The target, a bacterial RatA family toxin from a type II toxin-antitoxin system: MQHSDSKHLPYSCRQWFTLVADIESYPAFLPGWSSARILQSDGSRLQVEQQLRLGPLDLRFHSTAQLENCTRILITSNDGPFRNMTIDWRFAPLPEDHCQVSVEITLALRAGLLKRPLEQALGHSSGQLLRLFEQRAHALYSVR

The starting binder, a nanobody: EVQLVESGGGLVQAGGSLRLSCVASGITIQYLKMAWYRQPPGNERDWVATIFIDLIKYADSVKGRFTVSRDNAKNTLYLQMNSLEPEDTATYYCWDYLRDIWGQGTLVTVSS

Folding the sequences together gives this model.
């Protein structure tokens, strides 16, 4: 499964980077996230434990987020349901302190039974995911 | 070993300003969730502000008067305190959220 989306959005790339890097807040605004915890950080790399509840399924996994100063967040996992998971966030500055926000999601799953539930949760999909982040950004940043 | 060391406290007149520093060693703070707390004499620690990258939140009692910033090159967290009031008298601490590590604190006394 591979999905990509890109959008020109208000707010700075630094604001978008910060929002996406705040992984422990994901359960507050992303459907299906029941928990997210940063277990370790060495200043630019986060070790993260996350749990998804997708209908009758509870899926726990670990991931690594590599943070590149307001330009990129690369999230990878080969744990739990994922044979290979890559989520590649990129932030490119635009005029007027706006940002081009891009996300590319690549999933290889350990079991085919997981494909449809995960595609429904993620997969209406990177477009829906980016819209949820946009709604969150408006809640955080629209009043300065 | 991770250590946090606060400094910059002292005696100041009401309406004055101070800038507190929290120097971290043993860990890079750029992407850490950190906070400022304060403990008034004889009272519990009160939350002052939290910073994560560029997401900063303040307690209502200090909004508009206090500003948090970070200098990544110096691995230092700052608290700029303006328009100080006697009620701001406290020992101020910085805190690493993930490791639950506190500095030893720096005393701020605001006289009327």
């Amino acid at each position: 499964m591979q999905h990509s989306d890109s959008k020109h959005l208000p707010y700075s790339c630094r604001q978008w980077f910060t929002l996406v890097a705040d992984i422990e807040s994901y359960p507050a605004f992303l459907p299906g996230w029941s928990s997210a915890r940063i277990l370790q950080s060495d200043g630019s790399r986060l070790q993260v434990e996350q749990q998804l509840r997708l209908g009758p399924l509870d899926l726990r996994f670990h991931s690594t987020a590599q943070l590149e100063n307001c330009t990129r967040i690369l999230i990878t996992s080969n744990d739990g349901p994922f044979r290979n998971m890559t989520i590649d966030w990129r932030f490119a500055p635009l005029p007027e302190d706006h940002c081009q926000v891009s996300v590319e999601i690549t999933l290889a799953l350990r079991a085919g039974l997981l494909k449809r539930p995960l595609e429904q949760a993620l997969g209406h999909s990177s477009g829906q995911l980016l819209r949820l982040f946009e709604q969150r950004a408006h809640a955080l940043y629209s009043v300065r | 070993e991770v250590q946090l060391v606060e400094s910059g406290g002292g005696l100041v007149q009401a309406g004055g300003s101070l800038r507190l520093s929290c120097v971290a060693s043993g860990i890079t703070i750029q992407y850490l969730k950190m906070a400022w707390y304060r403990q008034p004499p004889g009272n519990e620690r009160d939350w002052v502000a939290t910073i994560f990258i560029d997401l900063i939140k303040y307690a209502d009692s200090v909004k508009g008067r206090f500003t948090v910033s970070r200098d990544n090159a110096k691995n230092t967290l700052y608290l700029q305190m303006n328009s100080l009031e006697p009620e701001d008298t406290a020992t101020y601490y910085c805190w690493d959220y993930l490791r639950d590590i506190w500095g030893q604190g720096t005393l701020v006394t605001v006289s009327s």

The site combines a helical face of the target (R14, F17, T18, A21, E24), a strand running from I38 to D42, and nearby residues such as D22, S44, L67, N69 and C70. Numbering is sequential along each chain and follows no antibody scheme. All structures and binding changes here are computed, not measured. Each mutant is built on and compared with the template, the best design so far.

Problem: Binder I27 in CDR1 has no steady target contact, while I53 in CDR2 rests on target F17 and T18. If you try I27Y with I53S, what would you expect for binding?

Solution: A predicted decline, with no reliable pose. Serine may give up useful hydrophobic contact at F17, but the paired edits cannot be judged separately.

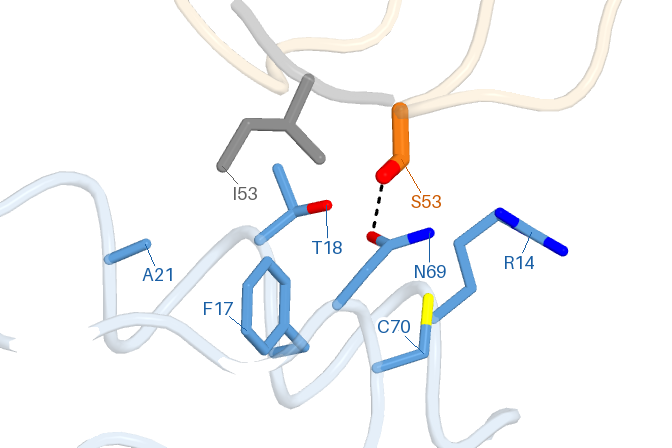
I53S near target F17 and T18, with the old side chain gray, the new one orange and target residues blue. In every panel, a dashed line is a polar contact in that particular model; the discussion ignores those that don't recur across predictions.

Problem: Binder D54 in CDR2 forms a salt bridge with target R14. Is the D54Y mutant predicted to bind more strongly?

Solution: Yes, and it becomes the template. Y54 lies against target R14 and C70 and hydrogen bonds to N69, while its backbone bonds to T18. Binder F52 also gains contact with T18. The broad ring and its hydroxyl apparently offer more than the charge pair did.

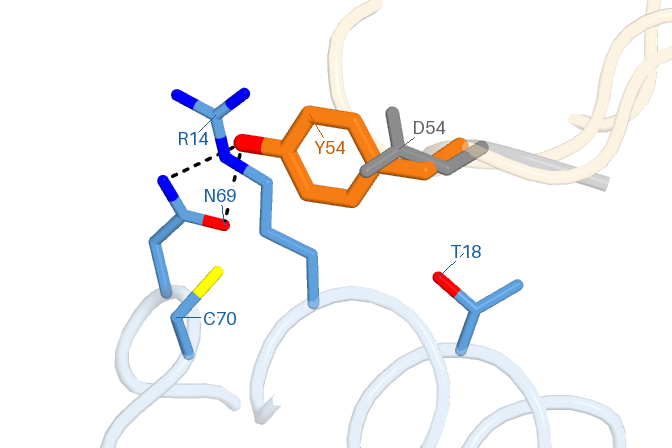
D54Y with target R14, T18, N69 and C70.

Problem: Binder R99 in CDR3 hydrogen bonds to the backbone of target S41. Would R99M be a predicted gain or loss?

Solution: Neither, so the template stays. M99 finds no lasting contact and Y54 loses its bond to target T18, while binder L32 picks up S41. In this template, the arginine's bond seems dispensable.

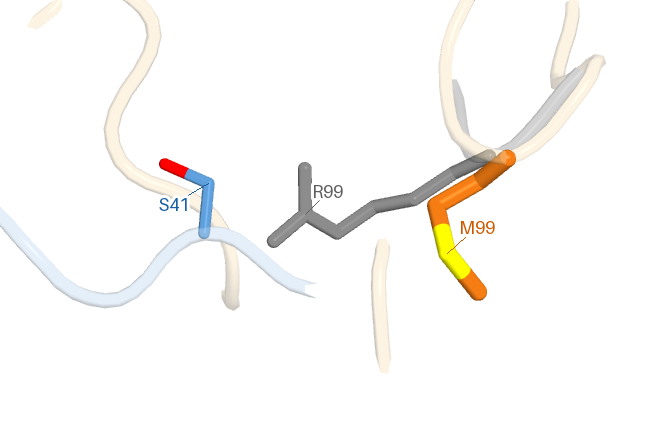
R99M beside target S41.

Problem: Binder L98 in CDR3 lies along the target strand from I38 to S41. Suppose L98S is introduced. What happens to predicted binding?

Solution: It improves greatly, and L98S is carried forward. S98 hydrogen bonds to target E24 and, through its backbone, to R37. Binder T28 now pairs backbone to backbone with target S41 and touches D42, though the Y54 bond to T18 and the R99 bond to S41 are lost. A small polar residue probably lets the loops settle more closely against the strand.

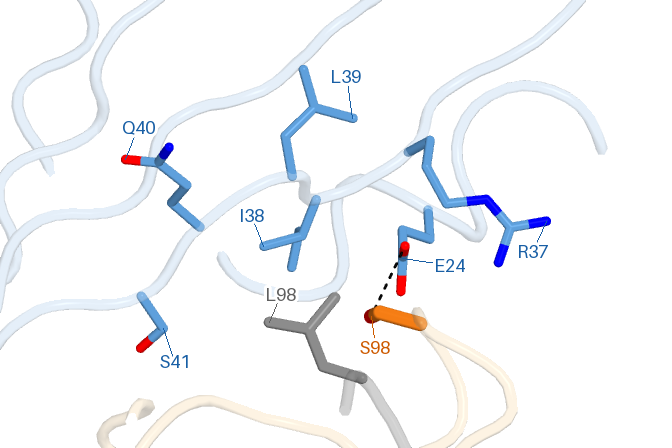
L98S with target E24 and the stretch from R37 to S41.

Problem: Binder S98 now bonds to target E24 and R37. What outcome would you anticipate from S98D?

Solution: A steep predicted decline. D98 puts a negative charge against target E24, and repulsion is the likely cause. Binder Y97 also loses its contact with E24, and R99 loses the bond it makes to the L39 backbone in the template.

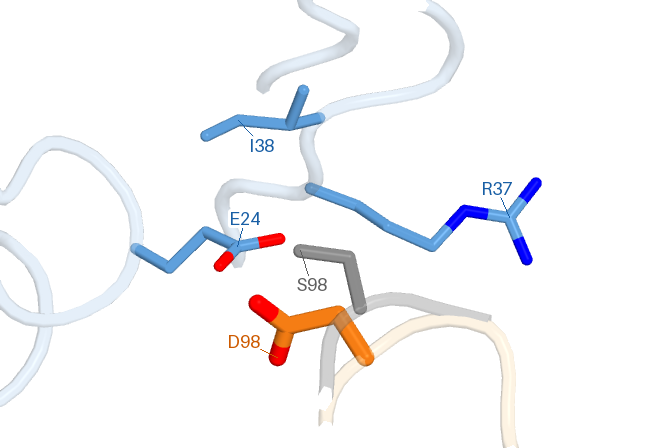
S98D with target E24, R37 and I38.

Problem: Binder I27 only grazes target S41, and I53 still sits on F17 and T18. Is a mutant with I27T and I53R a stronger binder in the model?

Solution: No, it is predicted to be far weaker, and its placement is uncertain. A long, charged arginine may suit the F17 patch poorly, although I27T could contribute too.

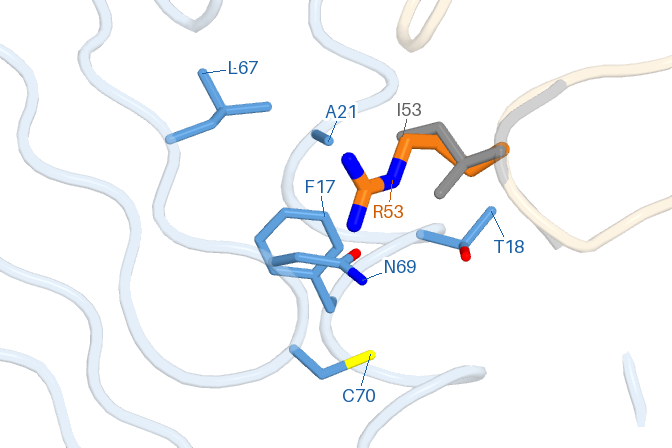
I53R laid onto the earlier design's pose, near target F17, T18 and A21.

Problem: Binder Y54 touches target R14, N69 and C70, with a hydrogen bond to N69. Would Y54E be a gain or a loss for predicted binding?

Solution: A large loss. E54 forms a salt bridge with R14 but gives up N69 and C70. As with the original aspartate, pairing charges seems to be worth less than covering this whole patch.

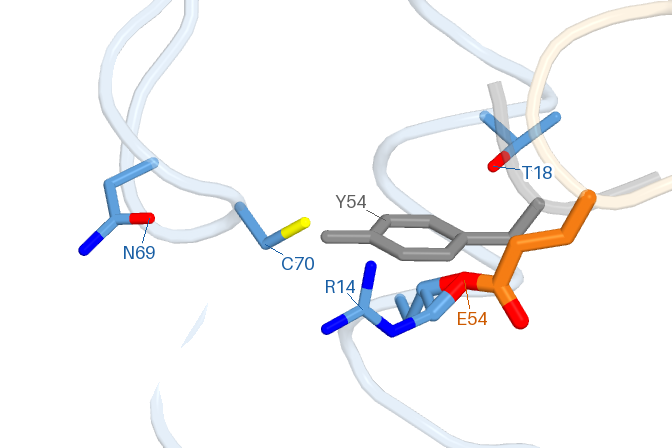
Y54E with target R14, N69 and C70.

Problem: Binder Y31 in CDR1 nestles against target F17, S44 and L67. Suppose it is edited by Y31F. How does modelled binding respond?

Solution: Little changes, and the template keeps tyrosine. F31 touches the same residues, which suggests that the ring does the work and the hydroxyl is optional.

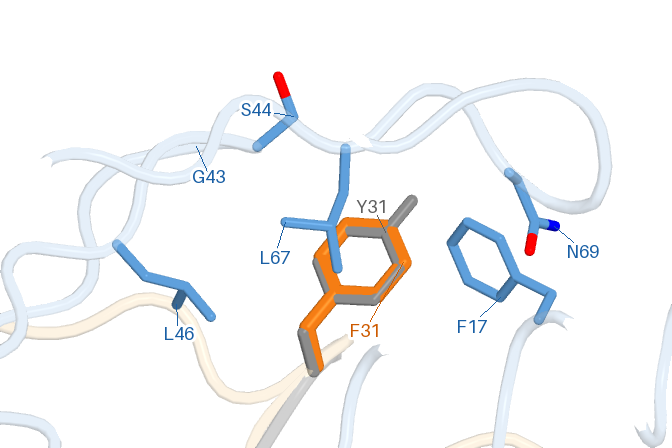
Y31F among target F17, S44 and L67.

Problem: Binder R99 hydrogen bonds to the backbone of target L39. If you try R99N, what would you expect?

Solution: A sharp decline in predicted binding. N99 only brushes target I38 and L39. Methionine was tolerated here in an earlier template, so arginine itself may not be essential, but asparagine is perhaps too short and polar to engage this strand.

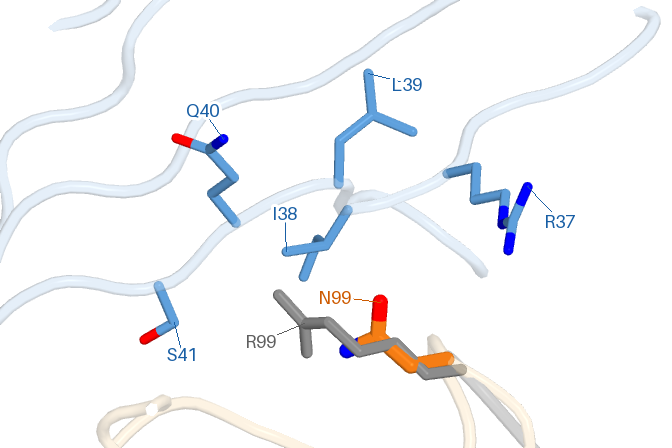
R99N beside target I38, L39 and Q40.

Problem: Binder S98 has hydrogen bonds to target E24 and R37. Is the S98H mutant expected to bind more tightly?

Solution: No, the prediction is much weaker. H98 still bonds to E24, and binder R99 gains a bond to target Q40, but the R37 bond goes and binder Y97 loses contact with E24. Hydrogen bonding to E24 is evidently not enough. Since leucine and aspartate also trail serine, the position probably needs something small and uncharged.

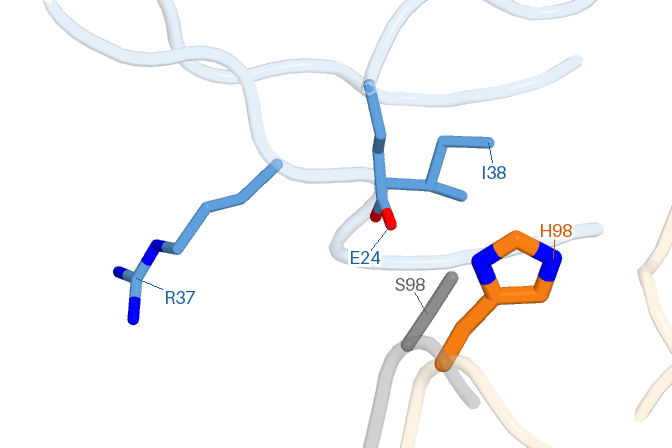
S98H with target E24, R37 and I38.

Problem: Binder Y54 spans target R14, N69 and C70. Would Y54T count as a predicted gain or loss?

Solution: A large loss, with no dependable pose to inspect. Threonine keeps a hydroxyl but presumably lacks the reach and surface of the ring.

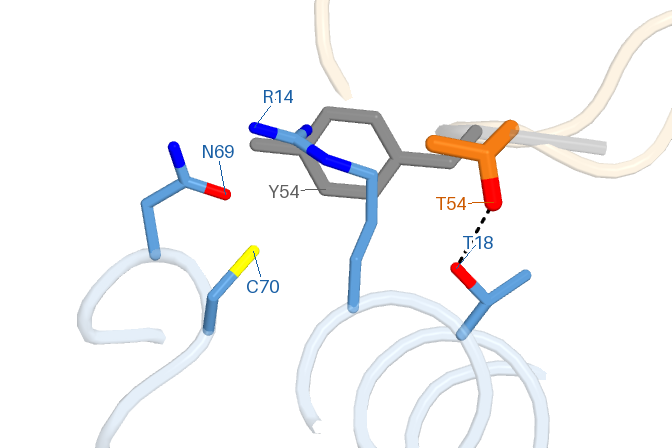
Y54T with target R14, T18, N69 and C70.

Problem: Binder K33 in CDR1 forms a salt bridge with target D22, and R99 bonds to the L39 backbone. Suppose K33R and R99F are introduced together. What happens to predicted binding?

Solution: It improves, and both edits join the template. R33 keeps the salt bridge and F99 lies against target I38, L39 and Q40, while S98 loses its backbone bond to R37. An aromatic ring plausibly suits this partly hydrophobic strand, but neither edit is tested alone, so the credit belongs to the pair.

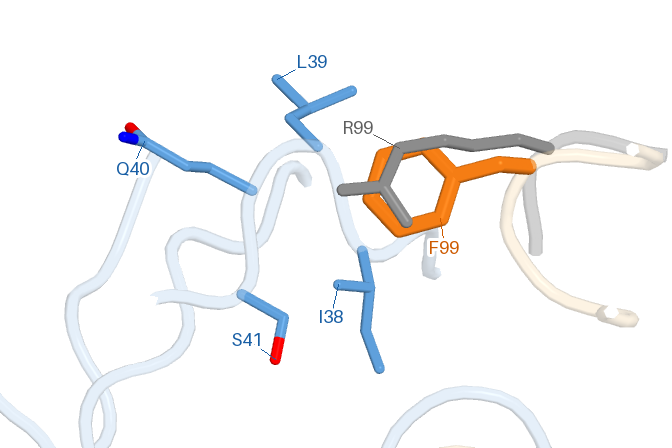
R99F beside target I38, L39, Q40 and S41.

Problem: Binder F52 in CDR2 rests on target T18, A21 and D22. What outcome would you anticipate from F52W?

Solution: A large predicted decline. W52 still touches T18 and D22 but loses A21. The larger ring may be unable to sit as snugly against the helix.

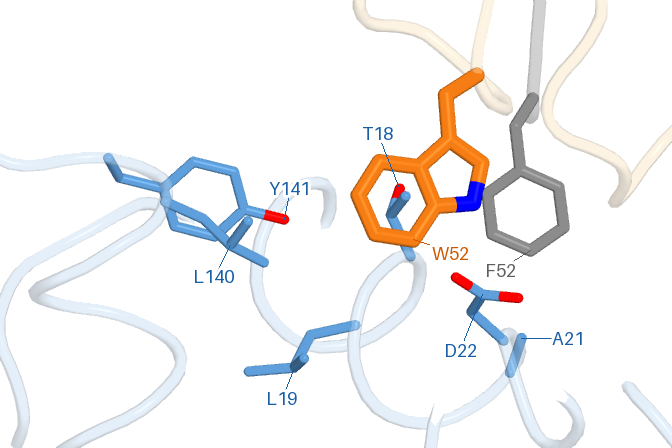
F52W with target T18, A21 and D22.

Problem: Binder T28 in CDR1 bonds through its backbone to target S41, touches D42 and G43, and hydrogen bonds to the G43 backbone. Is the T28L mutant a stronger binder in the model?

Solution: No, it is predicted to be weaker. L28 keeps the S41 bonds and the packing but has no hydroxyl to offer G43, which likely explains the drop. Elsewhere, binder Y31 gains contact with target G43 and F99 loses Q40.

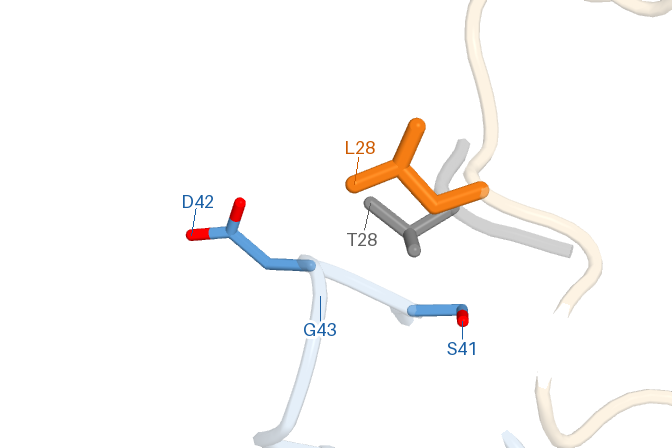
T28L with target S41, D42 and G43.

Problem: Binder Y31 sits against target F17, S44 and L67. Would Y31K be a gain or a loss for predicted binding?

Solution: A large loss, and the mutant has no convincing pose. Given that phenylalanine is tolerated, the likely trouble is trading an aromatic ring for a charge beside hydrophobic F17 and L67.

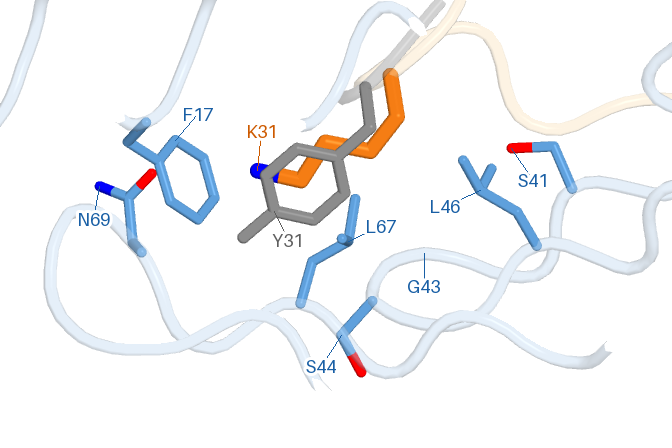
Y31K among target F17, S44 and L67.

The best design carries K33R, D54Y, L98S and R99F. It has a confidently modelled interface and is predicted to bind far better than the starting nanobody.

Its sequence: EVQLVESGGGLVQAGGSLRLSCVASGITIQYLRMAWYRQPPGNERDWVATIFIYLIKYADSVKGRFTVSRDNAKNTLYLQMNSLEPEDTATYYCWDYSFDIWGQGTLVTVSS

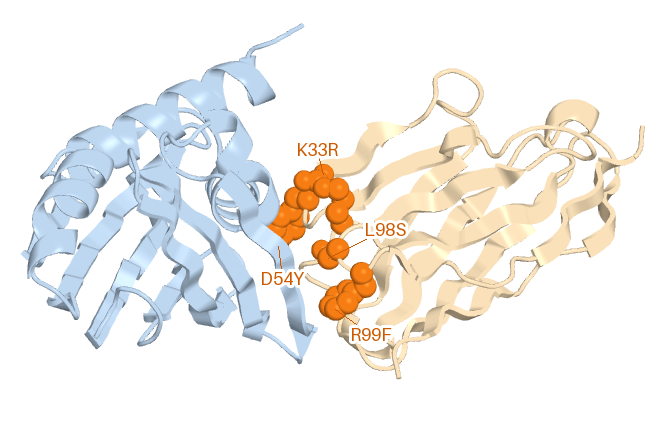
The final complex, with the target pale blue, the binder pale orange and the side chains that differ from the start as orange spheres.

So what does this target want? The predictions favor aromatic rings of the right size: tyrosine or phenylalanine at binder 31 against target F17 and L67, phenylalanine at 52 against T18 and A21, and tyrosine at 54 across R14, N69 and C70. They also favor serine at binder 98, facing target E24 alongside binder Y97, and threonine at 28, bonding to target S41 and G43.

Evidence from paired edits is less certain, but it supports keeping isoleucine at binder 53 over target F17, and combining arginine at 33, opposite D22, with phenylalanine at 99, along I38 to Q40.

On the binder, the predictions argue against lysine at 31, tryptophan at 52, an acidic or short side chain at 54, bulk or negative charge at 98, asparagine at 99 and leucine at 28.